The target is a DUF3310 domain-containing protein from Adlercreutzia.

Target sequence: MKNYGLARKISACDITTGEETEFVTAPAAYMQAKLWCGKHLKGIDEDVVGAYENYAWMYFGARLAGKSEELGLPPELTREGIDEMSERLAIYFDAVEEGDLPLAKSGASKKK

Starting antibody Fv, numbered sequentially along each chain: VH: EVQLVESGGGLVQPGGSLRLSCAASGFDFRLNAIHWVRQAPGKGLEWVASIRALSGSTSYADSVKGRFTISADTSKNTAYLQMNSLRAEDTAVYYCARLQRVGTIRGLLINAFDYWGQGTLVTVSS VL: DIQMTQSPSSLSASVGDRVTITCRASQSIYDDLAWYQQKPGKAPKLLIYSASNLESGVPSRFSGSRSGTDFTLTISSLQPEDFATYYCQQTYSPSRPTFGQGTKVEIK

Folding the sequences together gives this model.
């Protein structure tokens, strides 16, 4: 199994319908999430900060994977937007496997 | 208070079947994954199966694939492990465990089992 | 699957000793490793997640560290209640979790 750095496979599941949307995060998503969290989560309760970080990672990962519209994500991320996402989307992170990745150079490994 | 309680273990002959239950309380069952992890007498921990309760998405260890089926009933806050075609090597204490989803500063994920049941013994013997 | 090689398989120690247990992953898993303690007849208990973070209620004499694919659990001053079996588990792939073989810590 190849290790693809900070890439993860995310599954976002709509709590009401049970429908899953699955995508692989680009490494840039982790960096964007970390920068956003450093700017917007200062002073937040340590017991909940991890949940906000996970949804931020999902948000930027979905954006870079072209899944924002499918998941109903807002054009800009806010703390209130994460509260809304956490009420309707359950998220899971997993290792990236070779069959999960787009083709190199093309960036379009998934079939359309 | 988070609690997981297994039941349904017992003595069964090779080729037989048992159904284990994992009753969960104290957390939103729909927003979590439930795993079965077993431990043969005097041996280490072996992962068996997982389910994401809401979507029904499942995963199985190769040693049980095709023989065991994990399921969940979110209305009862309960996961199940249907074990068919049991073999002597399936003899173990079976634990259910909750996958902790809260991340930390580094890695953003925990993905560790923060709560375990007390286990239920399955003995497969002639 | 990601293999976790844990060593030693057992060790003997006295109360007050510093104890070190290691776990090696067959590939990079970053900091995605958990440590569990299990006493006879009991379920495993989470001690450490993300390689170095103590779970709530775990004594500060427990610590974890990482160097590449090598992970270490350290007990700085062993107490009578610490005689148990310890397991590592990679948390990088939660859909196919794998455990180390375990390390039994016994009274010398």
């Amino acid at each position: 199994m190849k290790n693809y750095g900070l890439a993860r496979k995310i599954s976002a599941c709509d709590i009401t319908t049970g429908e899953e949307t699955e995508f692989v995060t680009a490494p840039a998503a982790y960096m964007q999430a970390k920068l956003w969290c450093g700017k917007h989560l200062k002073g937040i309760d340590e017991d909940v900060v991890g949940a906000y970080e996970n949804y931020a990672w999902m948000y930027f990962g979905a954006r870079l994977a072209g899944k924002s519209e499918e998941l109903g994500l807002p054009p800009e991320l806010t703390r209130e937007g994460i509260d809304e996402m956490s009420e309707r989307l359950a998220i899971y992170f997993d290792a990236v496997e070779e069959g999960d990745l787009p083709l190199a150079k093309s960036g379009a490994s998934k079939k359309k | 208070e988070v609690q997981l309680v297994e039941s349904g273990g017992g003595l069964v002959q090779p080729g037989g079947s048992l159904r284990l239950s994992c009753a969960a309380s104290g957390f939103d069952f729909r927003l979590n994954a439930i795993h079965w992890v077993r431990q043969a007498p005097g041996k280490g921990l072996e992962w068996v199966a997982s389910i994401r309760a809401l979507s029904g998405s499942t995963s199985y260890a190769d040693s049980v694939k095709g023989r065991f089926t994990i399921s969940a009933d979110t209305s009862k806050n309960t996961a199940y492990l249907q074990m068919n075609s049991l073999r002597a090597e399936d003899t173990a204490v079976y634990y259910c465990a909750r996958l902790q989803r809260v991340g930390t500063i580094r890695g953003l994920l925990i993905n560790a089992f923060d709560y375990w049941g007390q286990g239920t013994l399955v003995t497969v013997s002639s | 699957d990601i293999q976790m090689t844990q060593s030693p398989s057992s060790l003997s120690a006295s109360v007050g000793d510093r104890v070190t247990i290691t776990c090696r992953a067959s590939q990079s898993i970053y900091d995605d490793l958990a440590w569990y303690q299990q006493k006879p007849g009991k379920a495993p208990k989470l001690l450490i997640y993300s390689a170095s973070n103590l779970e709530s209620g775990v004594p500060s004499r427990f610590s974890g560290s990482r160097s590449g694919t090598d992970f270490t659990l350290t007990i700085s001053s062993l107490q009578p209640e610490d005689f148990a079996t310890y397991y590592c588990q990679q948390t990088y792939s939660p859909s196919r979790p794998t455990f180390g073989q375990g390390t039994k810590v016994e009274i010398k």

All structures and binding outcomes here come from computed predictions of the interface, and none is measured.

Mutating VL Ser93 to Tyr in CDR-L3 gives a predicted loss. The serine hydrogen-bonds to target Asp94, whereas the tyrosine lies against target Met1, Ala95 and Glu97. VH Ser55 also stops packing against target Glu20. The new ring contacts apparently do not repay the loss of a short polar link to the aspartate.

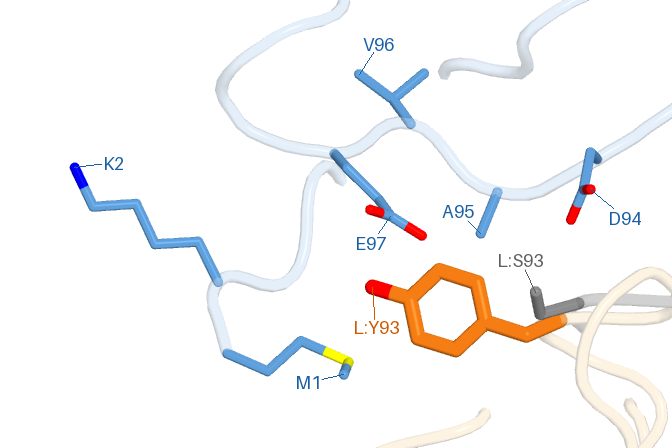
VL Ser93 to Tyr near target Asp94, Ala95 and Glu97, with the old side chain gray, the new one orange and target residues blue. These views use one predicted model apiece and draw its polar contacts as dashes; the text counts only contacts that most of the models share.

Combining VH Leu109 to Phe in CDR-H3 with VL Tyr30 to Phe in CDR-L1 leaves predicted binding about level. VH Leu109 rests on target Phe93, but its replacement only grazes target Asn54. Without its hydroxyl, VL residue 30 loses a hydrogen bond to the backbone of target Gly5 and packs against target Leu6 and Arg8. The pose moves and VH Arg101 meets target Tyr92, so gains and losses may cancel. The starting design remains the parent.

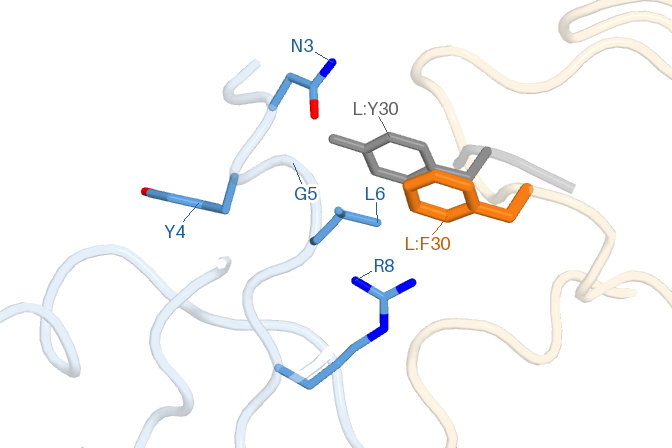
VL Tyr30 to Phe beside target Gly5, Leu6 and Arg8.

With VL Pro94 to Ile in CDR-L3, the variant is a better predicted binder and becomes the parent. Proline packs against target Phe93 and Asp94. Isoleucine contacts target Tyr92 and Asp94 and forms a backbone hydrogen bond to the aspartate, as VL Ser95 now does too. Proline has no amide hydrogen and restricts the backbone, so replacing it plausibly lets the loop engage this target strand more fully. Elsewhere, VH Leu31 gains a backbone hydrogen bond to target Tyr92 and VH Arg101 reaches target Ala90, while VH Leu108 loses its bond to target Asn54.

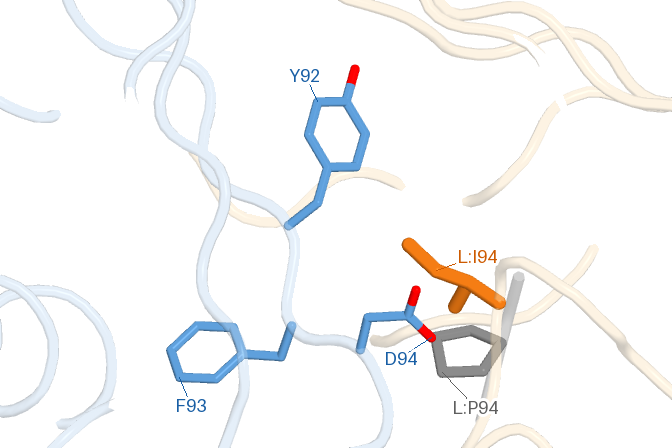
VL Pro94 to Ile with target Tyr92, Phe93 and Asp94.

On the new parent, VL Tyr30 to Phe alone makes no appreciable predicted difference and is not retained. The tyrosine here lies against target Tyr4 and Gly5, and phenylalanine keeps only the Gly5 contact. The hydroxyl makes no hydrogen bond to the target in this parent, which may explain why it is dispensable.

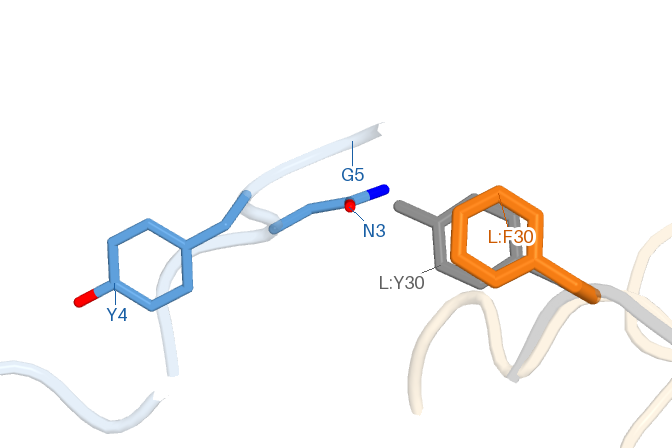
VL Tyr30 to Phe next to target Asn3, Tyr4 and Gly5.

VH Leu31 to Ile, in CDR-H1, produces a predicted gain and is carried forward. Both residues pack against target Ile15 and hydrogen-bond through the backbone to target Tyr92, but isoleucine also touches target Ala90. Its branch sits closer to the backbone, which probably suits this small nonpolar patch.

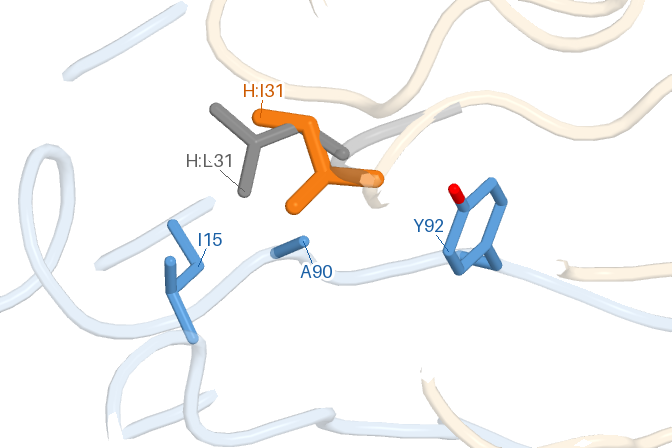
VH Leu31 to Ile among target Ile15, Ala90 and Tyr92.

Changing VH Arg101 to Ile in CDR-H3 yields a poorer predicted binder. The arginine hydrogen-bonds to target Tyr55 and to the backbone of target Ser86 and Leu89, while packing against target Ala90 and Tyr92. Isoleucine keeps only the Tyr92 contact, the pose changes, and VH Val102 no longer packs against target Ile91. The site seems to need arginine's reach and hydrogen-bond donors, which a short hydrocarbon lacks.

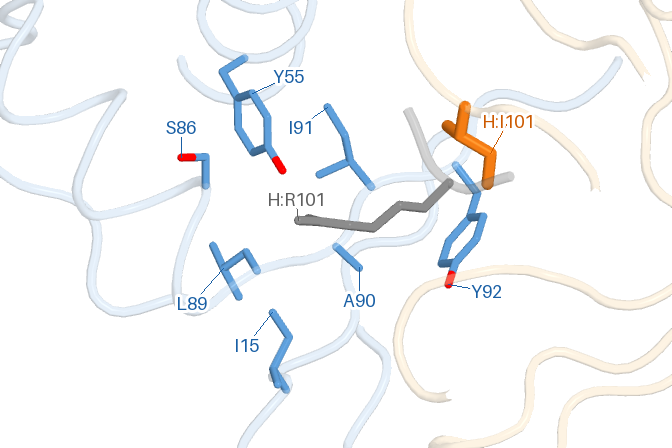
VH Arg101 to Ile with target Tyr55, Ser86, Leu89, Ala90 and Tyr92.

A variant pairing VH Val102 to Tyr with VH Leu109 to Tyr, both in CDR-H3, shows a predicted loss. The valine sits against target Asn54, Ile91, Tyr92 and Phe93 and forms a backbone-to-backbone hydrogen bond with Ile91. Its replacement retains just the packing with Ile91 and Tyr92. VH Leu109 has no persistent target contact in the parent, and tyrosine there reaches target Asn54. However, VH Asn111 loses its bond to the target Phe93 backbone, and VL Tyr30 leaves target Gly5. This variant alone cannot separate the effects of the two mutations.

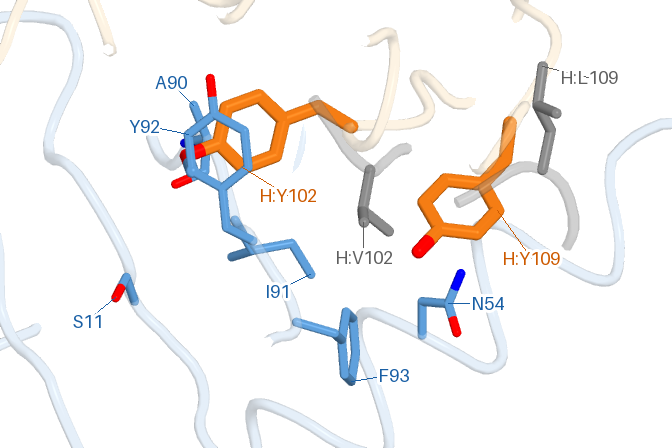
VH Val102 to Tyr and VH Leu109 to Tyr near target Asn54, Ile91, Tyr92 and Phe93.

By itself, VH Val102 to Tyr is neutral in the prediction, and the parent stands. The tyrosine gives up the backbone bond and much of valine's packing, but it stays against target Ile91 and both packs against and hydrogen-bonds to target Tyr55. This exchange appears even, suggesting that the preceding loss arises from VH Tyr109 or from the two rings together.

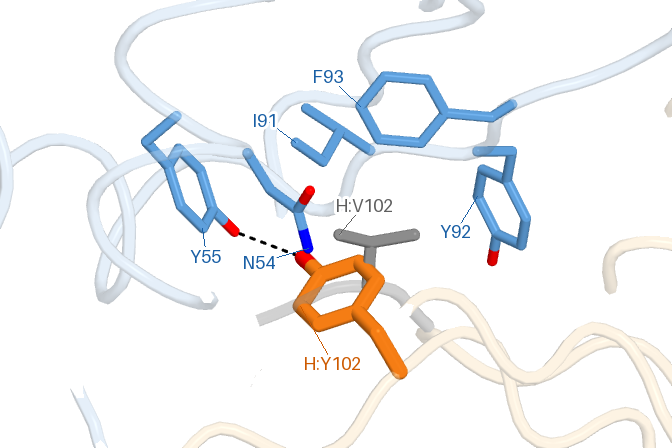
VH Val102 to Tyr with target Asn54, Tyr55 and Ile91.

When VH Val102 to Tyr is joined by VH Thr104 to Gly, predicted binding again matches the parent's, and neither mutation is kept. The tyrosine makes the same contacts with target Tyr55 and Ile91, and VH Arg101 gains a hydrogen bond to the Ile91 backbone. The threonine only brushes target Ala51, and the glycine is similarly marginal at target Asp47. In this pose, the threonine side chain evidently has little to lose.

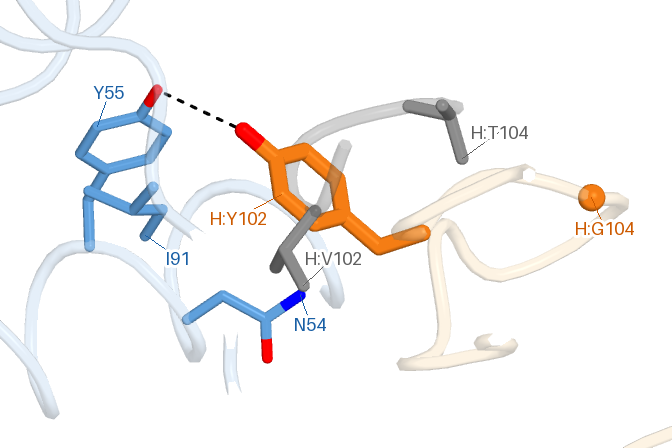
VH Val102 to Tyr and VH Thr104 to Gly with target Asn54, Tyr55 and Ile91, the parent overlaid on the variant's pose.

Together, VH Leu99 to Phe in CDR-H3 and VL Ser95 to Thr in CDR-L3 cause a large predicted loss. The leucine lightly touches target Tyr92, and phenylalanine finds no lasting target contact. Threonine preserves serine's side-chain hydrogen bond to target Asp94 and packs against that residue, but the backbone bond disappears. So does the bond from VH Asn111 to the target Phe93 backbone. Added bulk may disturb how the loops meet this strand, although the contacts neither fully explain the size of the loss nor assign it to one mutation.

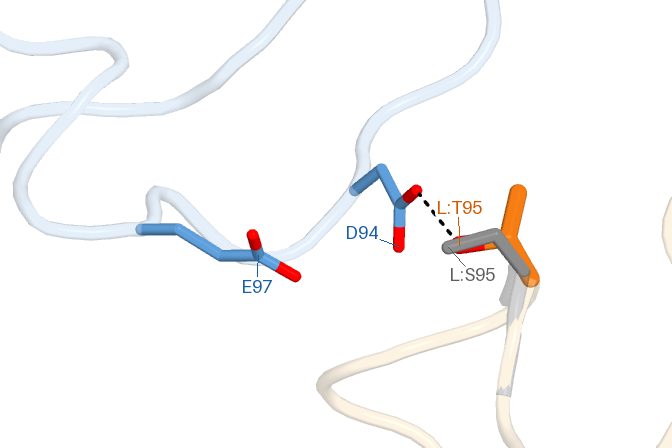
VL Ser95 to Thr beside target Asp94 and Glu97.

The variant carrying VH Ala33 to Tyr in CDR-H1 and VH Arg52 to Ser in CDR-H2 is a far poorer predicted binder. In the parent, the alanine just reaches target Tyr92, while the arginine packs against that ring and forms a salt bridge with target Glu20. The variant cannot be placed reliably on the target, so its contacts are unknown. Removing the positive charge, crowding Tyr92, or both could be responsible.

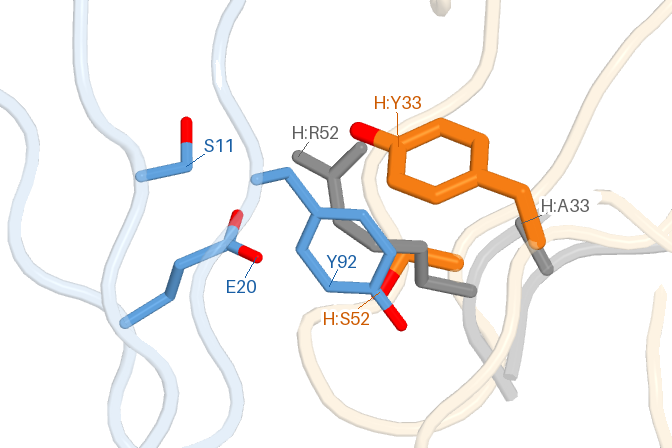
VH Arg52 to Ser and VH Ala33 to Tyr with target Ser11, Glu20 and Tyr92, the variant overlaid on the parent's pose.

VH Val102 to Phe brings neither a predicted gain nor a loss and is set aside. The ring contacts target Ala51, Asn54 and Ile91, giving up valine's backbone bond and its packing with target Tyr92 and Phe93. VH Arg101 picks up a bond to the target Ile91 backbone, which may compensate. Like tyrosine, phenylalanine is tolerated here without an advantage of its own.

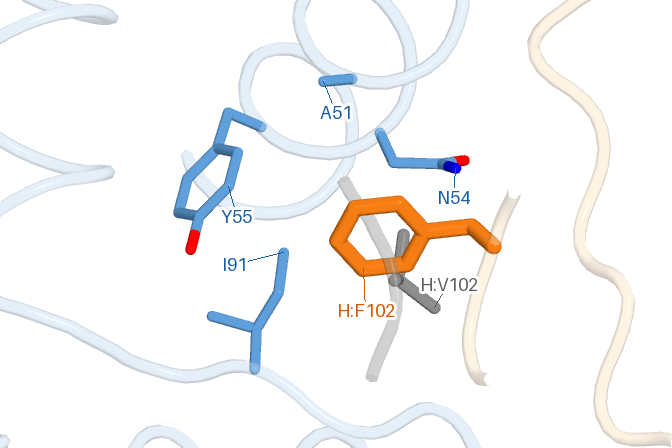
VH Val102 to Phe with target Ala51, Asn54, Tyr55 and Ile91, the parent overlaid on the variant's pose.

A large predicted loss follows VH Arg52 to Trp. Tryptophan still packs against target Tyr92 but cannot form the salt bridge with target Glu20. The antibody shifts, and although VH Ile105 meets target Val48, VH Val102 loses its packing with target Asn54, Ile91 and Phe93. Both variants lacking this arginine fare badly, consistent with the charge pair anchoring the pose.

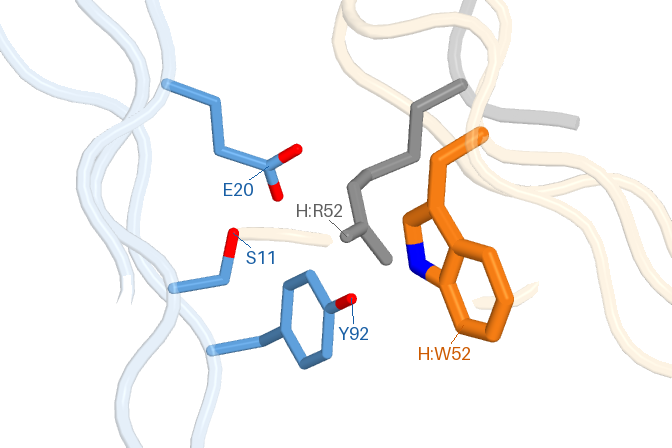
VH Arg52 to Trp with target Ser11, Glu20 and Tyr92.

Coupling VH Val102 to Tyr with VH Gly103 to Ser gives a predicted gain, and this variant replaces the parent. The tyrosine keeps valine's packing with target Asn54 and Ile91 but not its other contacts. The glycine grazes target Ala51 and Tyr55, and the serine sits just as lightly against target Gly50, Ala51 and Asn54. Nearby, VH Thr104 now hydrogen-bonds to the target Asp47 backbone and packs against target Val48, and VH Arg101 bonds to the target Ile91 backbone. VL Tyr92 loses a backbone bond to target Arg8. Because the tyrosine alone is neutral, the serine appears to make the difference in this pairing, perhaps by restricting CDR-H3 to a shape that brings VH Thr104 onto the target.

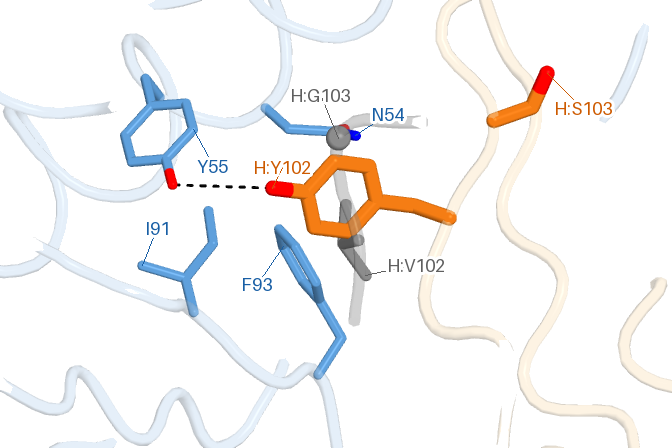
VH Val102 to Tyr and VH Gly103 to Ser with target Asn54, Tyr55, Ile91 and Phe93, the parent overlaid on the variant's pose.

The best design overall carries VL Pro94 to Ile, VH Leu31 to Ile, VH Val102 to Tyr and VH Gly103 to Ser. It is a far better predicted binder than the starting design, and its interface is modelled with confidence.

Final sequence: VH: EVQLVESGGGLVQPGGSLRLSCAASGFDFRINAIHWVRQAPGKGLEWVASIRALSGSTSYADSVKGRFTISADTSKNTAYLQMNSLRAEDTAVYYCARLQRYSTIRGLLINAFDYWGQGTLVTVSS VL: DIQMTQSPSSLSASVGDRVTITCRASQSIYDDLAWYQQKPGKAPKLLIYSASNLESGVPSRFSGSRSGTDFTLTISSLQPEDFATYYCQQTYSISRPTFGQGTKVEIK

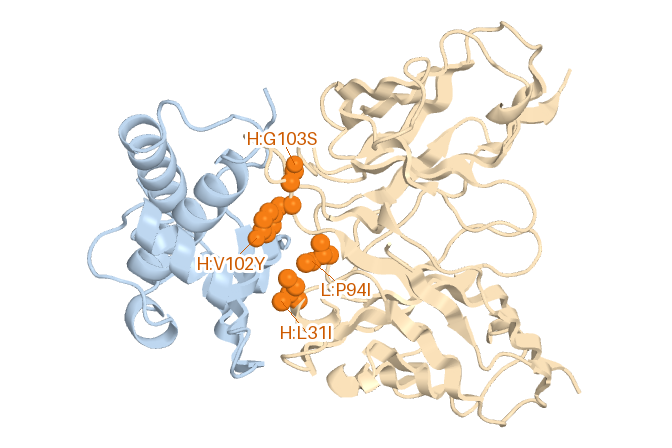
The final complex, with the target pale blue, the antibody pale orange and side chains that differ from the start shown as orange spheres.

The predictions favor a binder that follows the target strand from Ala90 to Asp94 with hydrogen bonds and close packing. Isoleucine suits VH 31, against target Ile15 and Ala90, and VL 94, against target Asp94. Small polar serines are preferred on either side of VL Ile94, and VH Asn111 holds the target Phe93 backbone. Arginine is favored at VH 52, for its salt bridge to target Glu20, and at VH 101, for donating hydrogen bonds while packing against target Tyr92. VH 102 accepts valine or an aromatic ring against target Ile91, and tyrosine followed by serine does best, with VH Thr104 engaging target Asp47 to Gly50. The final model also contains salt bridges from VH Arg106 to target Glu53 and from VL Asp32 to target Arg8, though no variant tests them.

The predictions disfavor replacing VH Arg52 or Arg101 with the uncharged residues tried, keeping proline at VL 94, and placing tyrosine at VL 93. Larger side chains at VH 33, 99 and 109 and at VL 95 also call for caution, although each is seen only alongside another mutation.